Shaping a nanobody against a DUF5666 protein

A phenylalanine on a beta strand, with a tyrosine beside it and arginine-bearing loops nearby, marks the site considered here on a DUF5666 domain-containing protein from an Acidobacteriota bacterium. All structures and binding effects that follow are computed, and none is measured in a laboratory.

Target sequence: MTRLKQLAFTGVLAATLALTSTSPAWSHHSHAMFDHDKEVTITGTVSQYIFRNPHVFLYMDVKNDAGETITYTVEFSNLTNMLKMGFAATTFKAGDKVTVTMHPLNDGRPGGNYIVATTEDGKQLGRL

Starting nanobody: EVQLVESGGGLVQAGGSLRLSCVASGIDIEDDFMAWYRQPPGNERDWVATIGGGSTDYADSVKGRFTVSRDNAKNTLYLQMNSLEPEDTATYYCWDVFENIWGQGTLVTVSS

The two are predicted to dock like this:
Amino acid sequence: MTRLKQLAFTGVLAATLALTSTSPAWSHHSHAMFDHDKEVTITGTVSQYIFRNPHVFLYMDVKNDAGETITYTVEFSNLTNMLKMGFAATTFKAGDKVTVTMHPLNDGRPGGNYIVATTEDGKQLGRL
Amino acid sequence: EVQLVESGGGLVQAGGSLRLSCVASGIDIEDDFMAWYRQPPGNERDWVATIGGGSTDYADSVKGRFTVSRDNAKNTLYLQMNSLEPEDTATYYCWDVFENIWGQGTLVTVSS
Repeated sequence: MTRLKQLAFTGVLAATLALTSTSPAWSHHSHAMFDHDKEVTITGTVSQYIFRNPHVFLYMDVKNDAGETITYTVEFSNLTNMLKMGFAATTFKAGDKVTVTMHPLNDGRPGGNYIVATTEDGKQLGRL
Repeated sequence: EVQLVESGGGLVQAGGSLRLSCVASGIDIEDDFMAWYRQPPGNERDWVATIGGGSTDYADSVKGRFTVSRDNAKNTLYLQMNSLEPEDTATYYCWDVFENIWGQGTLVTVSS
């Protein structure tokens, strides 16, 4: 009588464990536009800093080898995460020098998803 | 070459509904961060709603009344506006974050 009940529980647990092994594939869809295997570091001048949910954005002007100004768009995190990492609405303003390390866009547009930012005075903020 | 064109604005009575459209050309807006802003007469441009990264967010003044969405097959962003009030009177703009481009705007007038 008791052995049949134990076999039924064992079968259910095994099926549950198999379903949990597929979780990592779904986490990439929310950021599919960025190359998470690459890191690019850019240095330039802040043109706009948007400190709002659902994501903070930084626009920065970077000079290329030809002397042309290219505006990069850097996606950051939500306000809660940004505040935990020490960012505030006042961390950047137009004209500030900034260095950003990011996962670049897959399609080659100038931009990426942040890893770390270095402020003009050398303070590092981000996913340290 | 890259353009955003808003439409669907007009005159509506308080309590009414409108759906705004923003048609993109020259880019694919799938997975881009897109936003709606509005500029009330004589005021600065205010954030309304954002869609991107698998989520949506809204200004407190429009939560529960406005819904942002997109149809990737039509390359179109929408703003469904319900329970409209005179304070919602503004020119509404769509914005593509990564391209940093704005549409020309569409005027919404809500009469009492």

Numbering runs sequentially along each chain, not by an antibody scheme, and residues are the nanobody's unless marked as the target's. Initially, F33 in CDR1 and V97 and F98 in CDR3 gather around that phenylalanine, target F57, while CDR2 rests against target P54. Each mutant is built on and compared with the reference, the best design so far.

1. D32 forms a salt bridge with target R109, and N100 in CDR3 lies against target Y59, so what does D32L+N100Y do? The predicted effect is negative. No reliable binding mode emerges, but leucine cannot pair with arginine's charge, which may be part of the cost.

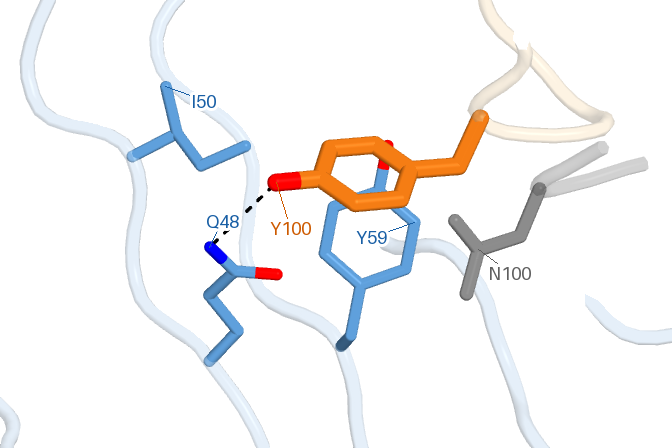
N100Y is shown near target Q48, I50 and Y59, with the old side chain gray, the new one orange and target residues blue. Here and below, any dashes link polar atoms that lie close in one sampled model; the text counts only contacts that most of the models share.

2. What about D31N+W95S+N100G, where D31 in CDR1 grazes target M33, W95 in CDR3 covers target I50 and Y59, and N100 also meets that tyrosine? This mutant is inferior by the score. Its placement is uncertain, though removing a broad indole ring plausibly sacrifices hydrophobic packing.

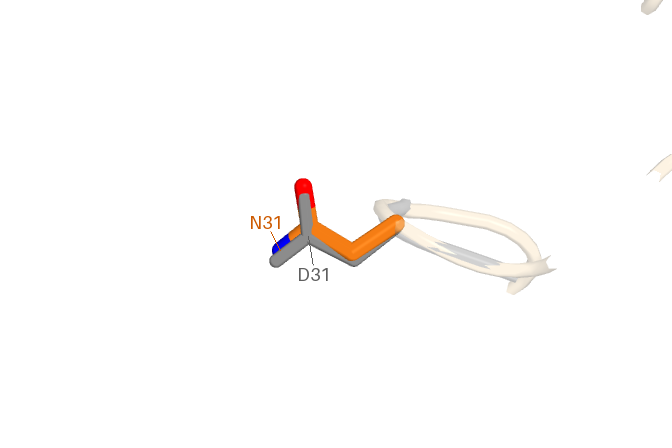
D31N is laid onto the earlier pose, with no target residue near enough to draw.

3. In CDR2, G52 has no stable contact and S55 brushes target P54, while E99 in CDR3 pairs with target R109. How does G52N+S55P+E99W fare? It is expected to enhance affinity and becomes the reference. The nanobody shifts: P55 meets target H29, N52 skims target W26, S30 and M33, and W99 only grazes target R109. Framework Y37 gains packing against target R52 and a hydrogen bond to the backbone of target N53. The new seating may outweigh the lost salt bridge.

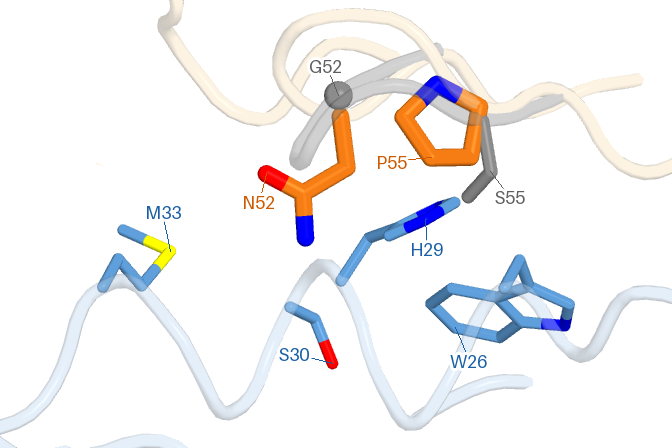
S55P and G52N appear with target W26, H29, S30 and M33.

4. V97 touches target F57 and makes a backbone hydrogen bond to target Y59, whereas D31 now lacks a regular partner. What follows from D31N+V97F? It is predicted to be very harmful. No dependable pose is found, perhaps because a phenyl ring is hard to accommodate where the backbone approaches the target so closely.

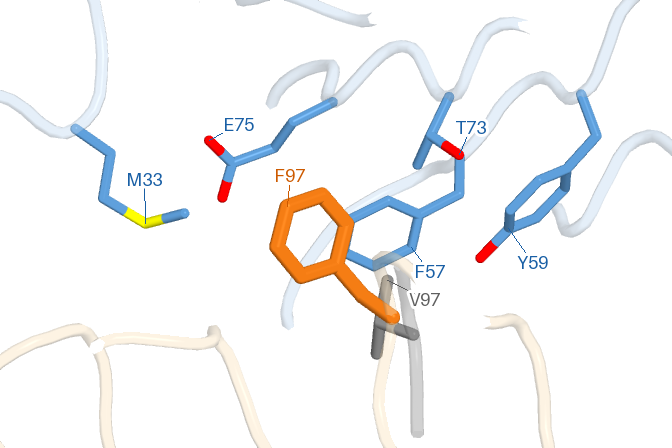
V97F is drawn among target M33, F57, Y59, T73 and E75.

5. And if that valine, beside target F57 and Y59, undergoes V97A? The mutant is superior by the score and is carried forward. A97 keeps both the packing and the backbone bond, and F33 gains contact with target P54. A methyl group probably lets the surfaces settle together more comfortably.

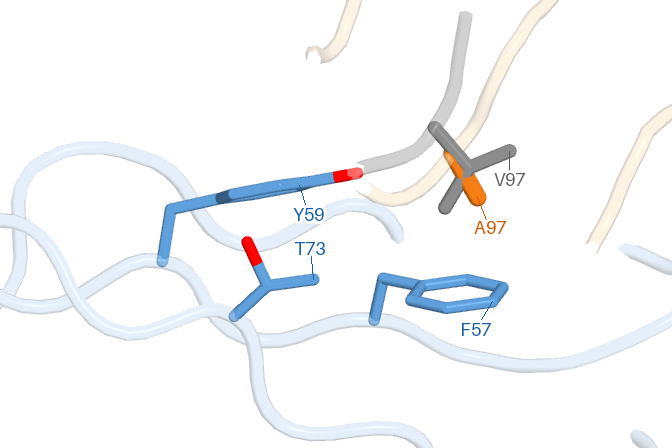
V97A sits beside target F57, Y59 and T73.

6. Now D31 brushes target M33, N52 hydrogen-bonds to target E75, and F98 nestles against target T73, L105, R109 and P110. What should we expect of D31K+N52R+F98L? The predicted effect is negative. K31 remains peripheral, and R52 packs against target S30 and M33 and pairs with target E75. L98 retains a backbone bond to target T73 but loses target L105 and P110, so the new salt bridge may not repay the missing aromatic packing.

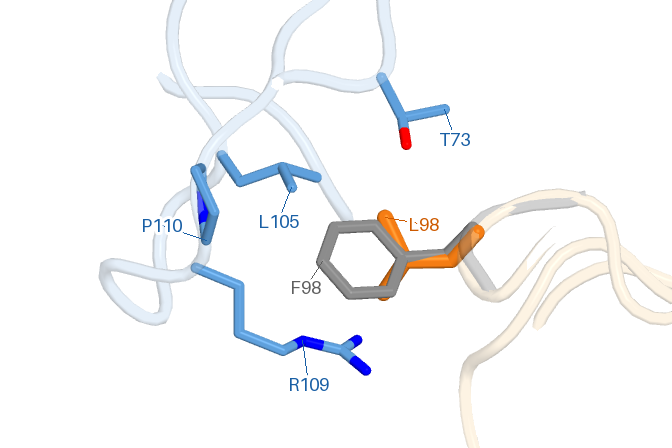
F98L is shown with target T73, L105, R109 and P110.

7. Does D32E, which lengthens the acidic partner of target R109 by a methylene, make a difference? It is expected to reduce affinity sharply. The complex cannot be modelled with confidence, but since the charge is unchanged, side-chain geometry probably matters.

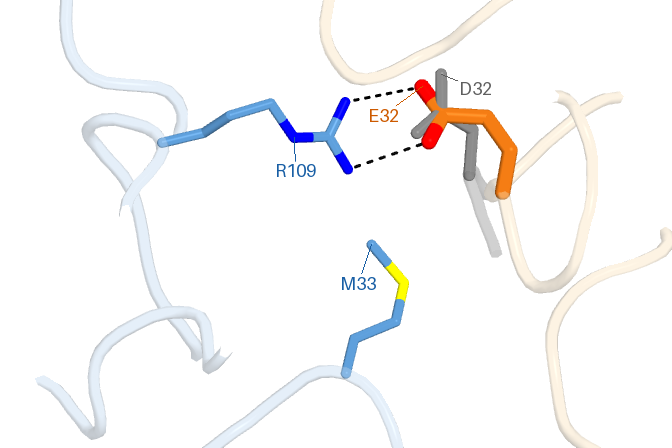
D32E appears near target M33 and R109.

8. P55 holds no lasting contact in the current reference, so what happens with the reversion P55S? It is inferior by the score. Serine gains a hydrogen bond to target S30, so the contacts do not explain the result. Proline may help by restricting the shape of CDR2.

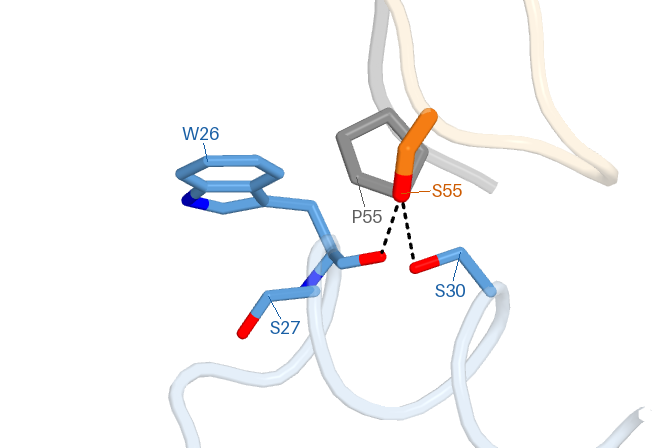
P55S is drawn with target W26, S27 and S30.

9. With N52 bonded to target E75, G53 skimming target M33, and A97 against target F57 and Y59, how does N52F+G53Q+A97S do? The predicted effect is strongly negative, and no convincing pose results. A lost hydrogen bond, a crowded CDR2 or a hydroxyl facing an aromatic ring could each contribute.

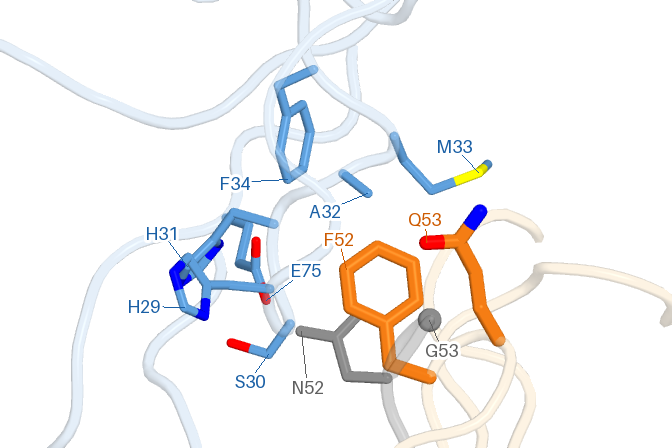
N52F and G53Q appear beside the target stretch from H29 to F34 and target E75.

10. D31 lightly touches target M33, and T56 in CDR2 has no consistent partner. What comes of D31N+T56Y? The pair is predicted to be helpful and joins the reference. The pose shifts, yet N31 still only grazes the methionine and Y56 finds no steady partner, leaving the gain unexplained by their contacts.

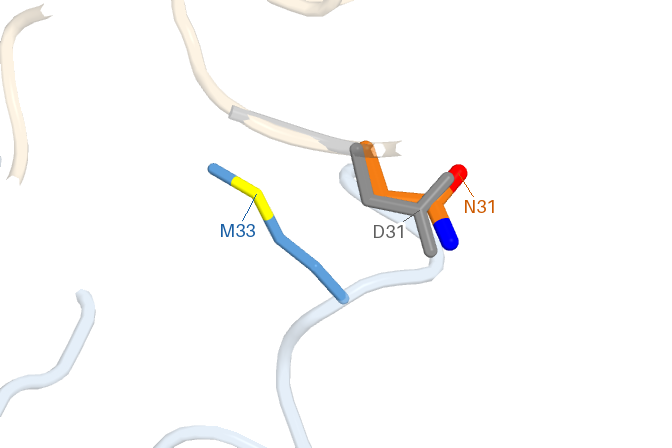
D31N is shown next to target M33.

11. A97 rests on target F57, while N100 hydrogen-bonds to target Q48 and leans on target Y59. Where does A97F+N100I lead? It is far inferior by the score. In a shifted pose, F97 still meets target F57 and gains a backbone bond to target T73, which F98 loses. I100 touches target Y59 and T71 but gives up the bond to target Q48. Bulk at 97 may push CDR3 out of register.

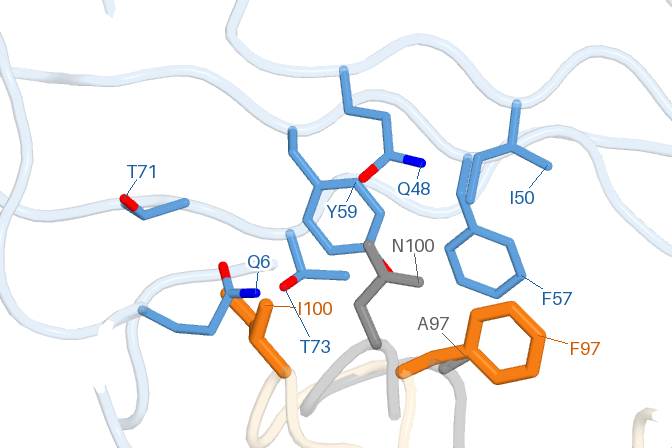
A97F and N100I are drawn with target residues including Q48, F57, Y59, T71 and T73.

12. What of D32E+P55S+A97F, which alters the partner of target R109, a proline without stable contacts, and the alanine on target F57? It is expected to reduce affinity greatly. E32 keeps the salt bridge, S55 stays free, and F97 spreads over target M33, F34, F57, T73, E75 and L105. However, the nanobody moves and Y37 lets go of target R52, suggesting that the ring fits only at a cost elsewhere.

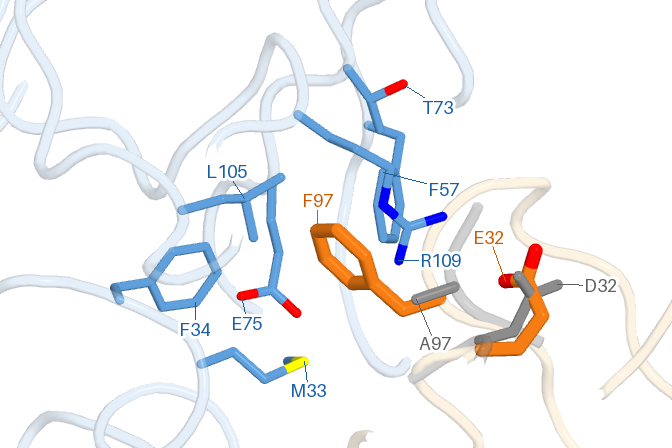
A97F and D32E appear among target M33, F34, F57, T73, E75, L105 and R109.

13. A97 adjoins target F57 and Y59, and F98 reaches from target T73 to P110. How does CDR3 take A97P+F98L? The change is predicted to be very harmful. P97 preserves alanine's contacts, but the pose moves, and L98, though reaching target M33, loses target P110 and the backbone bond to target T73. Either proline's rigidity or the missing aromatic ring could be responsible.

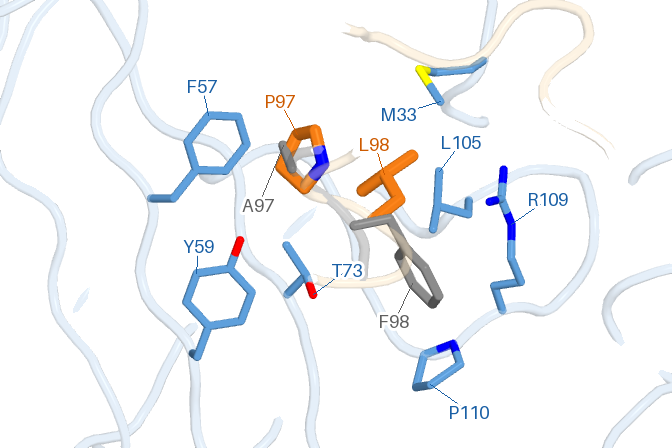
F98L and A97P are shown with target residues including F57, Y59, T73, L105 and P110.

14. With N31 and Y56 in place, what does D32E do to a design whose aspartate still pairs with target R109? The predicted effect is again strongly negative. The salt bridge survives, but E32 lies near the like charge of target D107, and in the altered pose F98 leaves target R109 and P110. The longer acid seems to bring repulsion and disturb nearby packing.

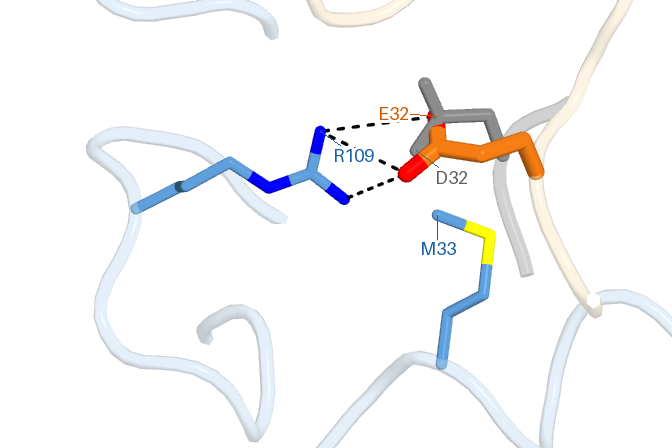
D32E is drawn beside target M33 and R109.

15. P55 has no fixed partner, and N100 engages target Q48 and Y59, so how does P55S+N100I compare? It is far inferior by the score. S55 bonds to the backbone of target H29, while I100 keeps only the tyrosine contact. The nanobody shifts and F98 loses its backbone bond to target T73, possibly reflecting both a looser CDR2 and a lost polar anchor.

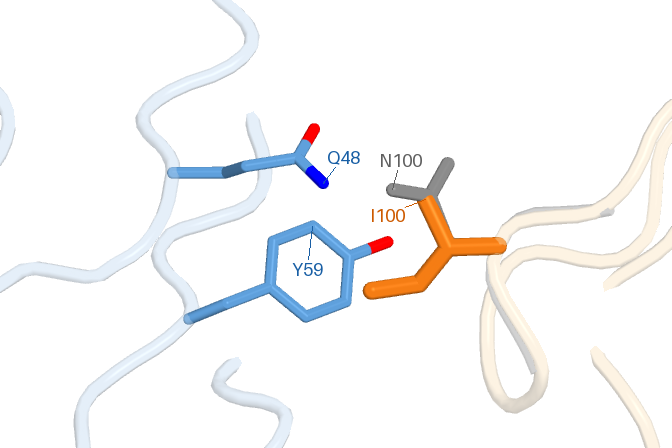
N100I appears with target Q48 and Y59.

16. F33 lies across target P54, H55, F57 and E75. What is the effect of F33S? It is predicted to be harmful. The pose changes, and serine makes only glancing contact with target M33, F57 and E75, probably because it is too small to cover the surface that the ring buries.

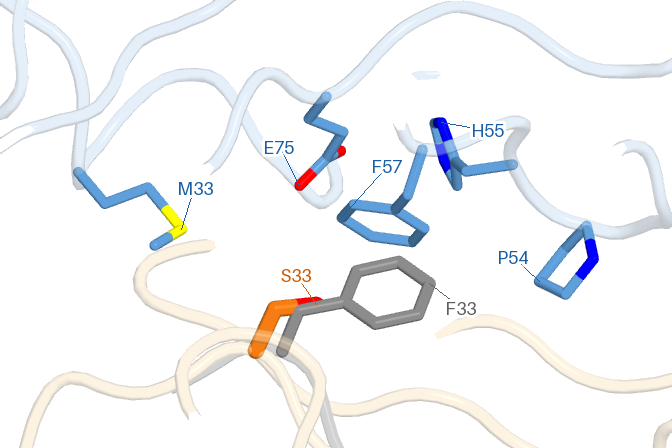
F33S is shown among target M33, P54, H55, F57 and E75.

17. Both F33 and A97 touch target F57, so what if F33S+A97F moves the ring from one position to the other? This is expected to reduce affinity severely. No trustworthy arrangement is found, and the result suggests that a ring at 97 cannot stand in for one at 33.

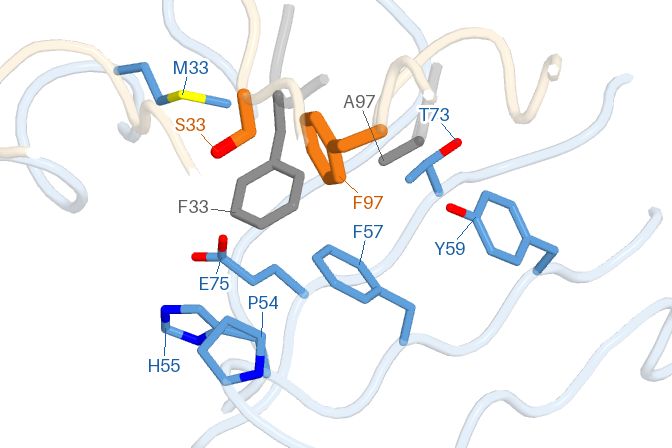
A97F and F33S are drawn with target residues including P54, H55, F57, Y59 and E75.

18. How does D32E+P55S+N100I behave, given that D32 pairs with target R109, P55 is unengaged, and N100 meets target Q48 and Y59? The predicted effect is large and negative. E32 holds the bridge, S55 finds no partner, and I100 trades target Q48 for target T71. Y37 parts from target R52 and F33 from target E75, so the cost may lie in reseating the whole nanobody.

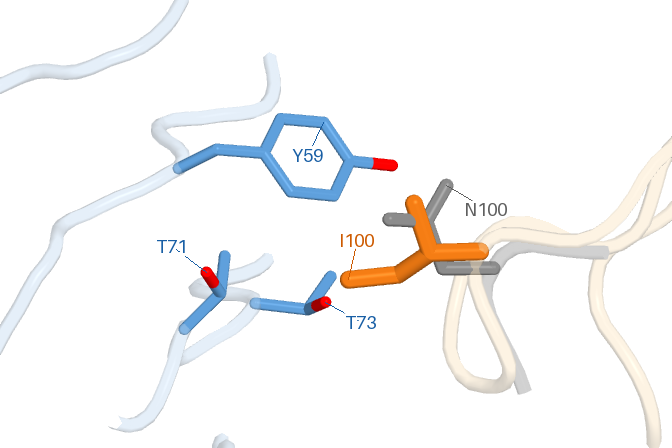
N100I sits near target Y59, T71 and T73.

19. What does P55S+A97F bring, replacing the unengaged proline and the alanine against target F57 and Y59? It is far inferior by the score, with no well-defined pose. That agrees with the inferred preferences for a constrained CDR2 and little bulk at 97.

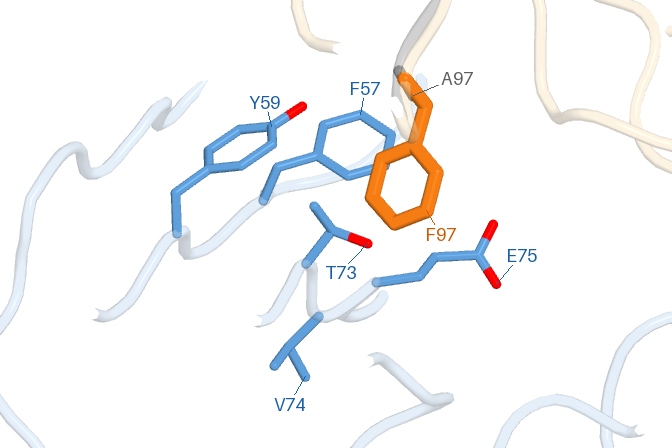
A97F appears with target F57, Y59, T73, V74 and E75.

The best design overall is mutant 10, which carries D31N+G52N+S55P+T56Y+V97A+E99W. It is far superior to the start by the score, and its interface is predicted with moderate confidence.

Final sequence: EVQLVESGGGLVQAGGSLRLSCVASGIDIENDFMAWYRQPPGNERDWVATINGGPYDYADSVKGRFTVSRDNAKNTLYLQMNSLEPEDTATYYCWDAFWNIWGQGTLVTVSS

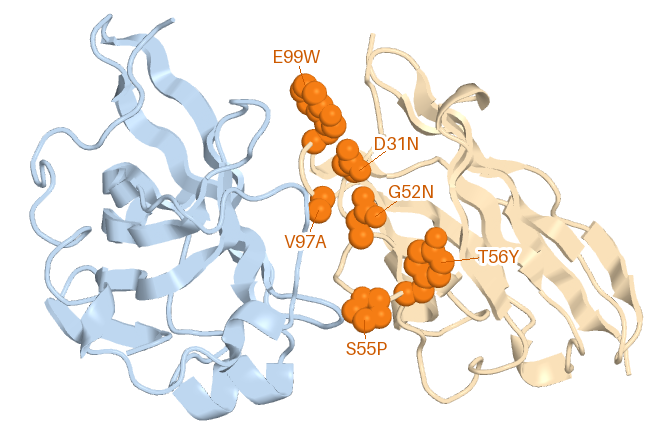
The final complex shows the target in pale blue and the nanobody in pale orange, with side chains that differ from the start as orange spheres.

What, then, does this target want from a binder? Around target F57, the predictions favor aromatic rings at F33 and W95 together with a small alanine at 97, whose backbone bonds to target Y59. They favor a short acid, D32, opposite target R109. Less directly, combined substitutions support an aromatic F98 against target T73, L105, R109 and P110, and a polar N100 that can bond to target Q48. Framework Y37, W47 and W102, with T50 in CDR2, cover the target loop from R52 to P54, although no alternatives to them are tested.

The predictions also favor proline at 55, apparently for loop shape, while N31, N52, Y56 and W99 arrive only in groups and cannot be credited individually. They disfavor glutamate at 32 and serine at 33 or 55, and every combination containing phenylalanine at 97, leucine at 98 or a replacement for N100 fares worse. In these models, an extra local contact seldom pays when it unsettles the contacts that carry the interface.